User: The target is a DUF4170 domain-containing protein from Sphingomonas.

Target sequence: MSKMHLVFGGRVSDPQTLDFVDLKEVDLVGLFPDYESAEKAWRAAAQRTVDDAEMKYVVVPLHRLLEPELK

Starting nanobody, numbered sequentially: QVQLVEYGGGSVQAGGYLRLSCVASGSTSSIIIEGWYRQAPGKERELVASILLRIIAVYADSVKGRFTISRDNAKNTVYLQMNSLKPEDTAVYYCAASSDPFKGYPYWGQGTQVTVSS

The two are predicted to dock like this:
Amino acid sequence: MSKMHLVFGGRVSDPQTLDFVDLKEVDLVGLFPDYESAEKAWRAAAQRTVDDAEMKYVVVPLHRLLEPELK
Amino acid sequence: QVQLVEYGGGSVQAGGYLRLSCVASGSTSSIIIEGWYRQAPGKERELVASILLRIIAVYADSVKGRFTISRDNAKNTVYLQMNSLKPEDTAVYYCAASSDPFKGYPYWGQGTQVTVSS
């Protein structure tokens, strides 16, 4: 459970942040038991939207949400 | 641009409960993660719970099964329900928010004191 990886994406207005234009339109691709399966799903989602430069997909390891702040 | 205010702190006896609220105002549409941190005297600040995309909650092991993070999207308010409180839960609790889980939390509240006595 703590090693699950979330893949999600959507249209962003600021490519340097995850500033989604509409959170209701965010694509929750799925939760995956390891990075390898998450990376495959992320790659498939990125390929599906390759012609749309405003679409951004990410992999978030859920256990990292409990780590100290990044600098 | 984003302001966070915590409510709900106080003193309770061990085994008790409290509910904290964090009300957000300002330019909140880009916020995708909120968290509750706590800091006890002489200790480093630690993440207690976070909620991502307004639906995915993650908890520190020390509070799992006792604390619940939730959100009222209409009120732009994040809650922390704290049950079965222990003296070691005594700390200042801070609400924090970010538009990017990889870049840390740029927005913080002022904190609210929680004191649990035995």

All structures and binding outcomes here come from computed predictions, not measurements.

What happens with binder Ile32 to Leu and Val58 to Ala?

Reply: Ile32, in CDR1, rests on target Phe20, and Val58, in CDR2, on target Leu62, Leu65 and Leu66. The modelled interface is essentially unchanged, so the starting design remains the current lead. Leu32 adds target Leu18, Ala58 loses Leu62, and binder Ser50 gains a hydrogen bond to the target's Leu65 backbone. Gains and losses may cancel.

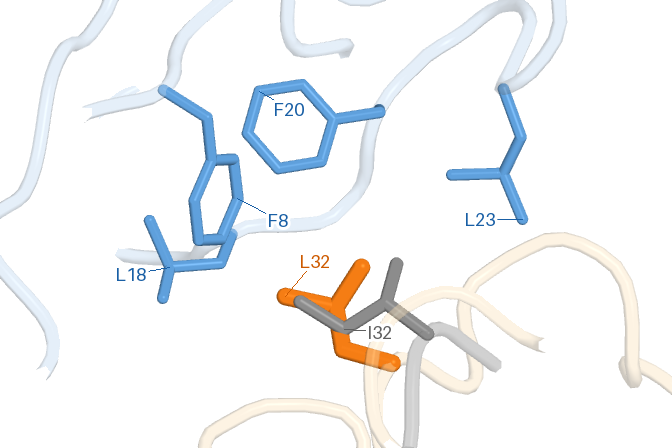
Ile32 to Leu near target Phe20 and Leu18, with old side chains gray, new ones orange and target residues blue. Here and below, any dashes link polar atoms that lie close in one sampled model; only those that persist from model to model count as bonds in the text.

User: What about Ser99 to Trp with Phe102 to Tyr?

Reply: In CDR3, Ser99 grazes target Leu18 and Phe102 lies against target Val60. The pair is predicted to diminish binding. No reliable pose emerges; tryptophan may be too bulky, but neither substitution can be singled out.

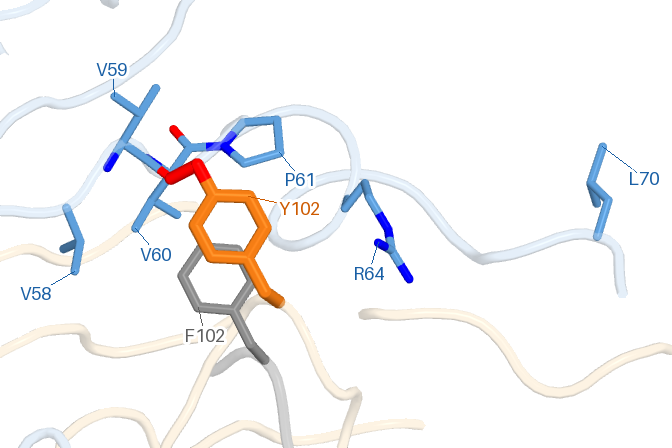
Phe102 to Tyr near target Val58, Val60 and Leu70.

User: And Ile56 to Pro with Tyr59 to Phe?

Reply: Both are in CDR2, where Ile56 contacts target Leu6 and Leu62, and Tyr59 brushes target Leu66. The modelled interface deteriorates, and the binder's placement becomes uncertain. Proline restricts the backbone and could distort a loop that supplies hydrophobic contacts.

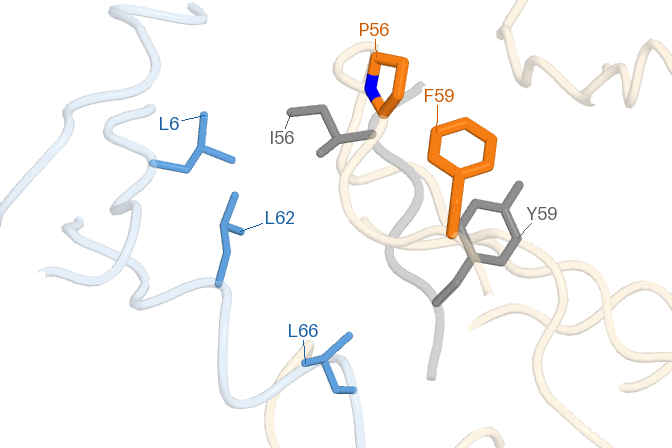
Ile56 to Pro and Tyr59 to Phe, with target Leu6, Leu62 and Leu66.

User: Suppose Tyr59 to Phe comes with Ser29 to Thr instead?

Reply: Tyr59 has only its light touch on target Leu66, and CDR1's Ser29 skims target Leu23. Predicted binding holds about steady, and the current lead stays. Both new residues keep those marginal contacts. Phe59 seems tolerated, which points to proline as the previous variant's problem.

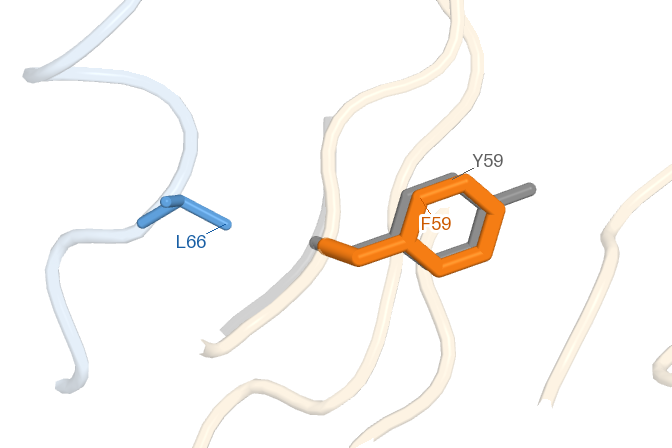
Tyr59 to Phe beside target Leu66.

User: How about Ser50 to Arg and Val58 to Thr?

Reply: Ser50, in CDR2, just reaches target Leu65, while binder Val58 sits against target Leu62, Leu65 and Leu66. This variant is predicted to diminish binding and yields no dependable pose. A large charged group and a hydroxyl probably suit these leucines poorly.

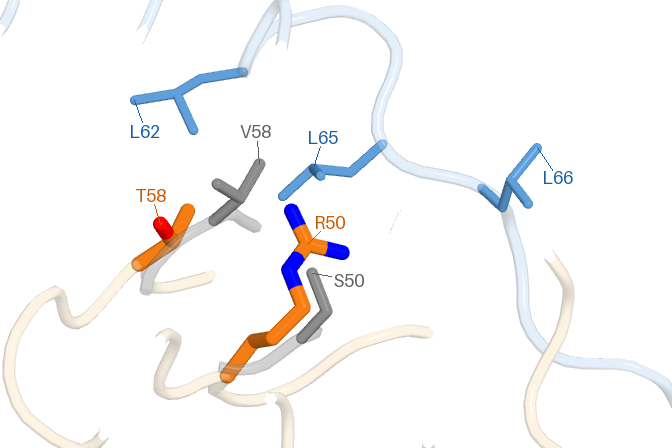
Val58 to Thr and Ser50 to Arg, with target Leu62, Leu65 and Leu66.

User: What does Ala57 to Pro do alongside Val58 to Ala?

Reply: Ala57 has no stable target contact, whereas its neighbor Val58 meets the same three target leucines. The modelled interface deteriorates, with no settled docking. Ala58 was tolerated earlier, so proline disturbing the CDR2 backbone is the likelier cause.

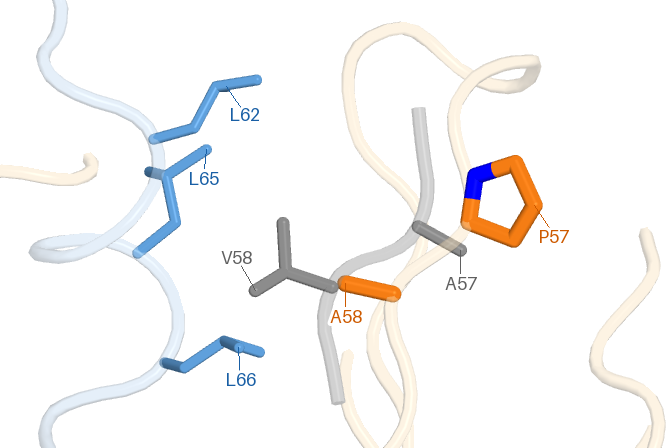
Val58 to Ala and Ala57 to Pro, with target Leu62, Leu65 and Leu66.

User: And Ile56 to Phe with Val58 to Ala?

Reply: Ile56 contacts target Leu6 and Leu62, and binder Val58 covers target Leu62, Leu65 and Leu66. The modelled interface improves greatly, making this the current lead, with both substitutions carried forward. Phe56 keeps both contacts and extends to target Leu31, while Ala58 retains Leu65 and Leu66. Binder Ser50 hydrogen-bonds to the target's Leu65 backbone, and Ser99 to target Asp19. The ring plausibly fills the leucine patch better, perhaps with alanine making room.

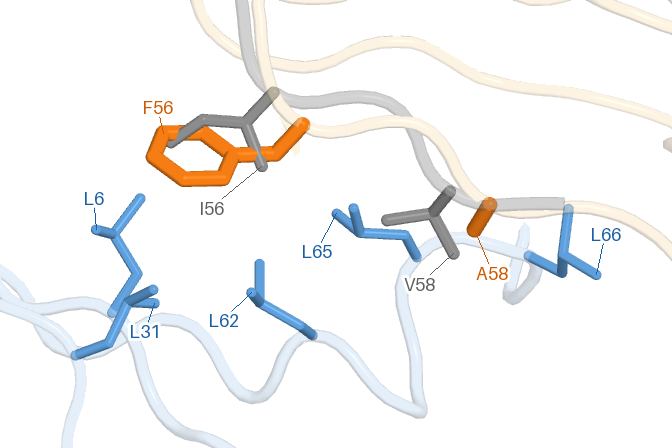
Ile56 to Phe and Val58 to Ala, among target Leu6, Leu31, Leu62, Leu65 and Leu66.

User: What follows from Ser29 to Gly and Arg54 to Lys?

Reply: Ser29 lightly touches target Phe20 and Leu23, and CDR2's Arg54 grazes Leu23. The pair is predicted to diminish binding sharply. The same faint contacts persist, so they do not explain the drop, though glycine might loosen CDR1.

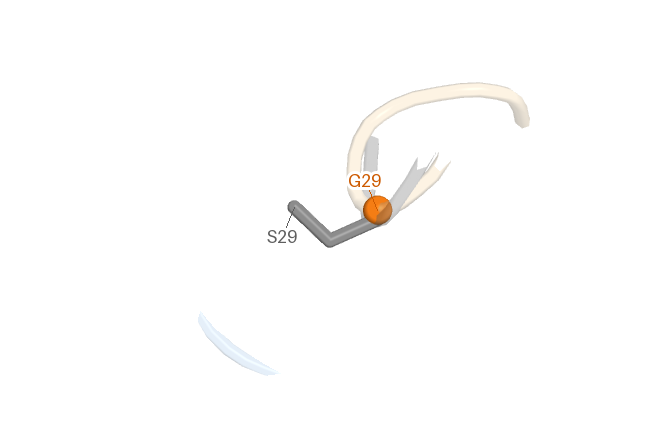
Ser29 to Gly, with no target residue close enough to draw.

User: What about Pro101 to Phe and Phe102 to Leu?

Reply: Pro101 rests on target Leu70 and shares a backbone hydrogen bond with it. Phe102 spans target Leu18, Val58, Val60 and Leu70. The modelled interface deteriorates badly. Phe101 lands on target Val60, Arg64 and Leu65, while Leu102 keeps only Leu18. Both lose Leu70, suggesting that proline's shape and the neighboring ring together anchor CDR3.

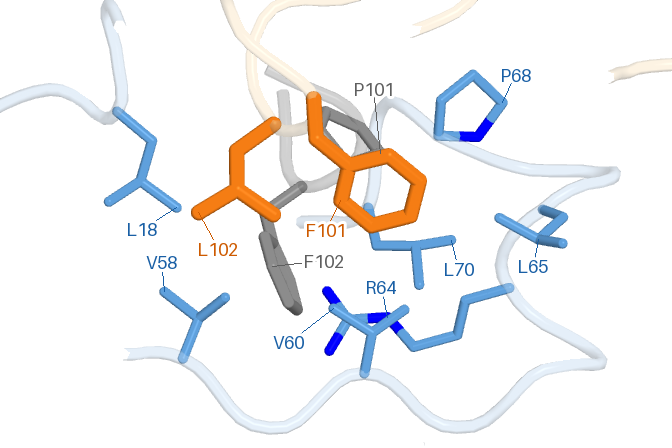
Phe102 to Leu and Pro101 to Phe, near target Leu18, Val60, Leu65 and Leu70.

User: And Ile33 to Leu with Phe102 to Trp?

Reply: CDR1's Ile33 only brushes target Leu65, while Phe102 lies on target Leu18, Val58, Val60 and Leu70. These substitutions are predicted to boost binding, and both enter the current lead. Trp102 keeps those partners and adds target Val59, although binder Tyr105 loses target Pro68. Leu33 stays marginal, so the broader ring against the target's strand is the likelier contributor.

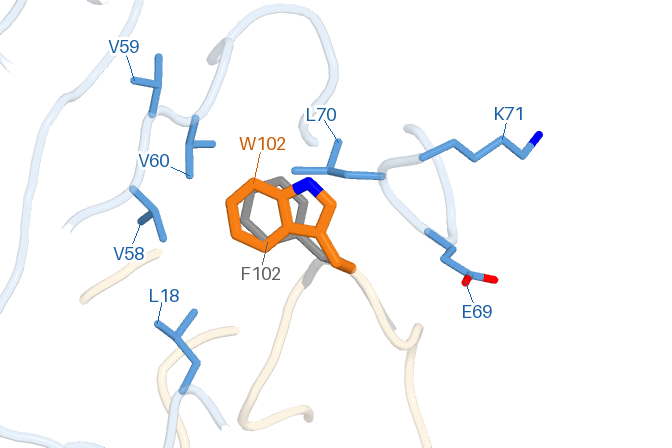
Phe102 to Trp beside target Leu18, Val58, Val59, Val60 and Leu70.

User: What if Phe56 to Ile is combined with Ser99 to Lys?

Reply: Phe56 contacts target Leu6, Leu31 and Leu62, and Ser99 hydrogen-bonds to target Asp19. The modelled interface deteriorates. Ile56 falls short of Leu31, and Lys99 merely grazes target Leu18, forming no salt bridge with Asp19. This fits a preference for phenylalanine at 56, though the lysine could also matter.

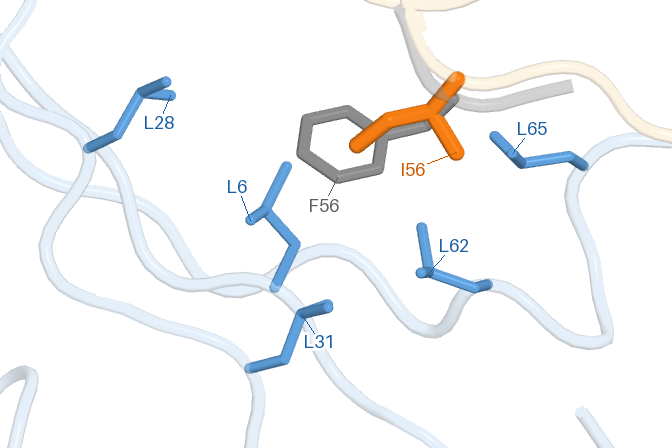
Phe56 to Ile near target Leu6, Leu31 and Leu62.

User: How do Ile31 to Asn and Tyr59 to Asn fare?

Reply: Ile31, in CDR1, skims target Leu23, as Tyr59 does target Leu66. Together the substitutions are predicted to diminish binding severely, leaving no trustworthy pose. Such light contacts hardly explain this; the old side chains may help support the binder's own loops.

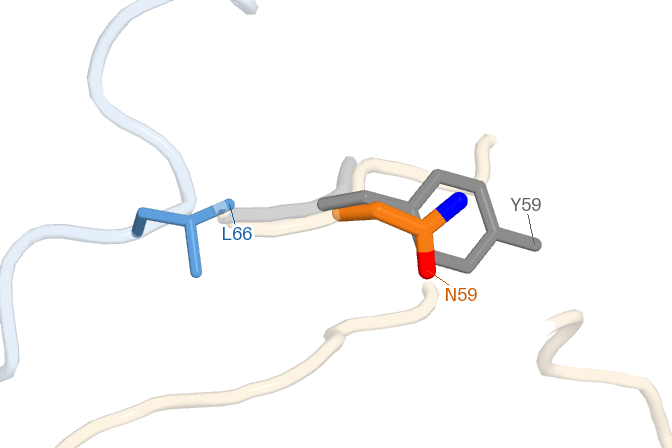
Tyr59 to Asn, overlaid on the current lead's pose beside target Leu66.

User: And Leu52 to Phe with Ile55 to Phe?

Reply: In CDR2, Leu52 nestles against target Val60 and Leu65, while Ile55 just touches target Leu28. The modelled interface deteriorates markedly, and the binder cannot be placed reliably. Two more rings may overcrowd the loop, even on a hydrophobic surface.

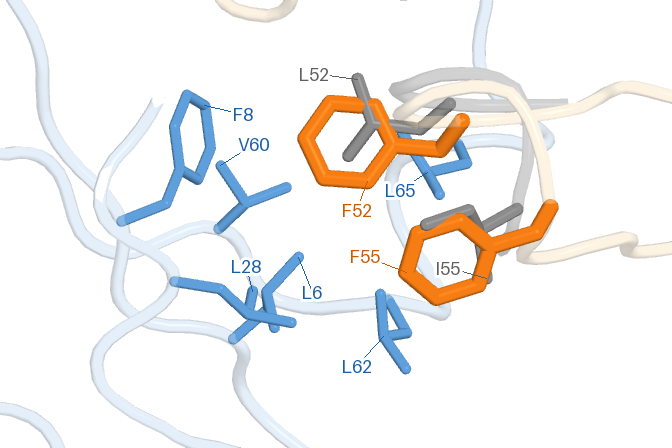
Leu52 to Phe and Ile55 to Phe, near target Leu28, Val60 and Leu65.

User: What about Ser29 to Thr with Tyr59 to His?

Reply: Ser29 grazes target Leu23, and Tyr59 target Leu66. The modelled interface improves, and the current lead takes both substitutions. Thr29 also brushes target Phe20 and His59 stays marginal, so contacts say little about why. Thr29 with Phe59 was neutral, which hints at histidine, but that was in a different background.

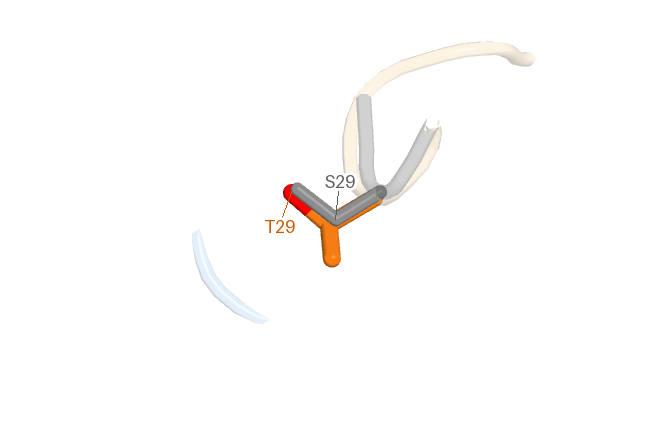
Ser29 to Thr, with no target residue near enough to show.

User: What happens with Ile32 to Glu and Leu33 to Arg?

Reply: Ile32 now sits among target Phe8, Phe20 and Leu23, and Leu33 lightly touches target Leu65. The modelled interface deteriorates steeply, with no credible pose. Placing charges against these nonpolar groups probably strips away their water without offering a partner in return.

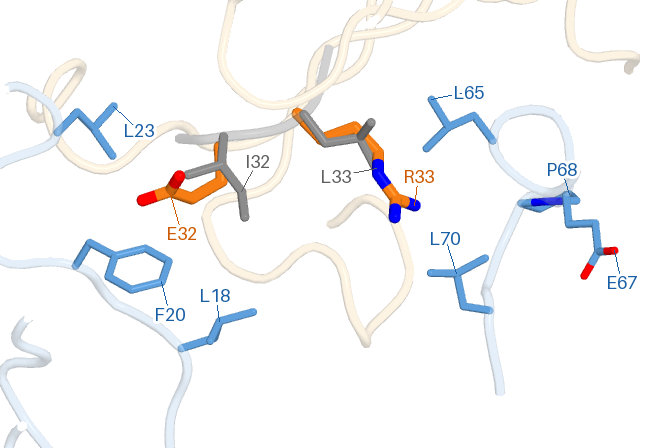
Ile32 to Glu and Leu33 to Arg, overlaid on the current lead's pose near target Phe20, Leu23 and Leu65.

User: And Trp102 to Tyr with Gly104 to Tyr?

Reply: Trp102 covers target Leu18, Val58, Val59, Val60 and Leu70, while nearby Gly104 skims target Pro68 and Glu69. This variant is predicted to diminish binding substantially. Tyr102 hydrogen-bonds to the target's Val59 backbone, but both it and binder Pro101 lose target Leu70, and Tyr104 finds no lasting contact. Replacing glycine may reshape CDR3.

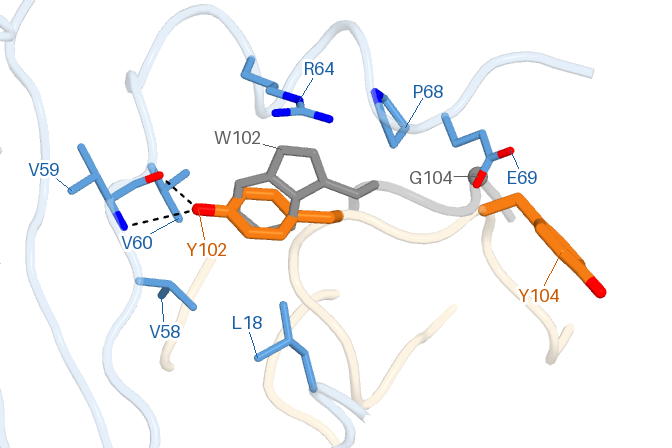
Trp102 to Tyr and Gly104 to Tyr, near target Val59, Val60, Pro68 and Glu69.

User: What if Trp102 to Tyr is paired with Ser99 to Arg?

Reply: Trp102 lies across the target's Val58 to Val60 stretch, Leu18 and Leu70, and Ser99 hydrogen-bonds to target Asp19. The pair is predicted to boost binding and becomes part of the current lead. Tyr102 contacts target Val58 and Leu70 and hydrogen-bonds to the Val59 backbone. Arg99 only brushes target Leu18 and Asp19, so the serine's bond appears dispensable. Tyrosine may help by adding its bond while Leu70 stays engaged. Its earlier setbacks then more likely reflect Trp99 and Tyr104, although Arg99's share remains unresolved.

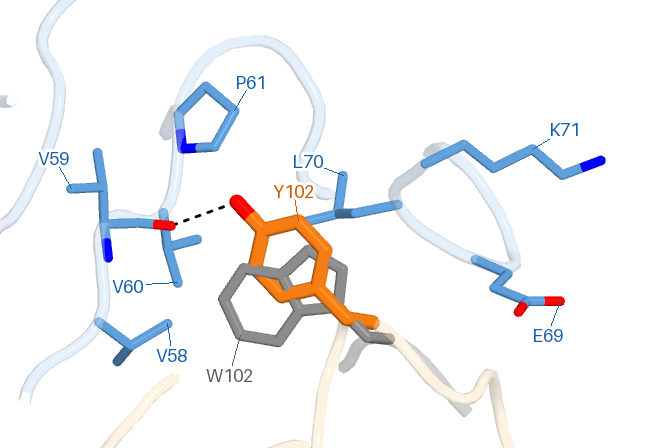
Trp102 to Tyr beside target Val58, Val59 and Leu70.

User: How about Ser50 to Trp and Arg54 to Leu?

Reply: Ser50 hydrogen-bonds to the target's Leu65 backbone, and Arg54 grazes target Leu23. The modelled interface deteriorates heavily, and no convincing pose remains. Like arginine earlier, tryptophan may be too large at 50, though losing Arg54 could contribute.

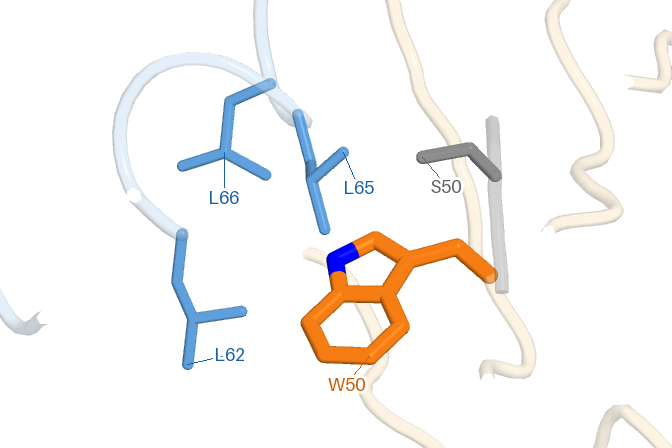
Ser50 to Trp near target Leu62, Leu65 and Leu66.

User: Which design is best overall, and what does this target want?

Reply: The best is the current lead, with Thr29, Leu33, Phe56, Ala58, His59, Arg99 and Tyr102. Its modelled interface is confident and greatly improved over the start.

Final sequence: QVQLVEYGGGSVQAGGYLRLSCVASGSTTSIILEGWYRQAPGKERELVASILLRIFAAHADSVKGRFTISRDNAKNTVYLQMNSLKPEDTAVYYCAASRDPYKGYPYWGQGTQVTVSS

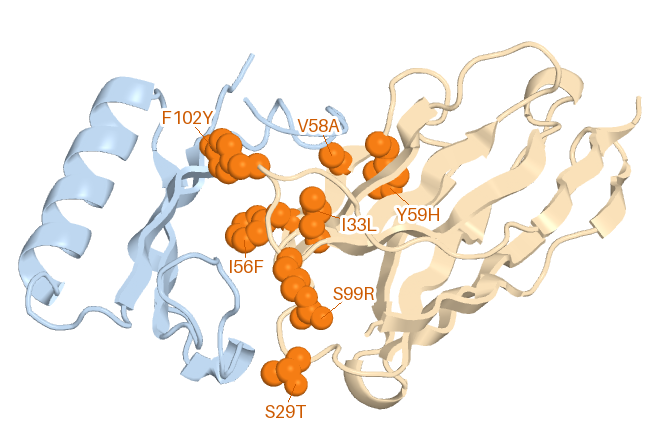
The whole final complex, target pale blue and binder pale orange, with side chains that differ from the start as orange spheres.

The predictions favor well-fitted hydrophobic side chains, supported by hydrogen bonds to the target's backbone. In CDR1, that means an aliphatic residue at 32 against target Phe8, Phe20 and Leu23. In CDR2, they favor leucines at 52 and 53 near target Phe8, phenylalanine at 56 reaching target Leu6, Leu31 and Leu62, and small residues at 50 and 58 beside target Leu65. In CDR3, they favor Pro101 holding target Leu70 and an aromatic at 102, with tyrosine able to bond to the target's Val59 backbone.

Because the substitutions came in pairs, the warnings are inferences. The predictions disfavor proline at 56 or 57, charges at 32 and 33, bulk at 50 or 104, and rings at both 52 and 55. They also suggest caution with lightly touching residues such as Ile31 and Arg54, since every variant replacing either is predicted to diminish binding.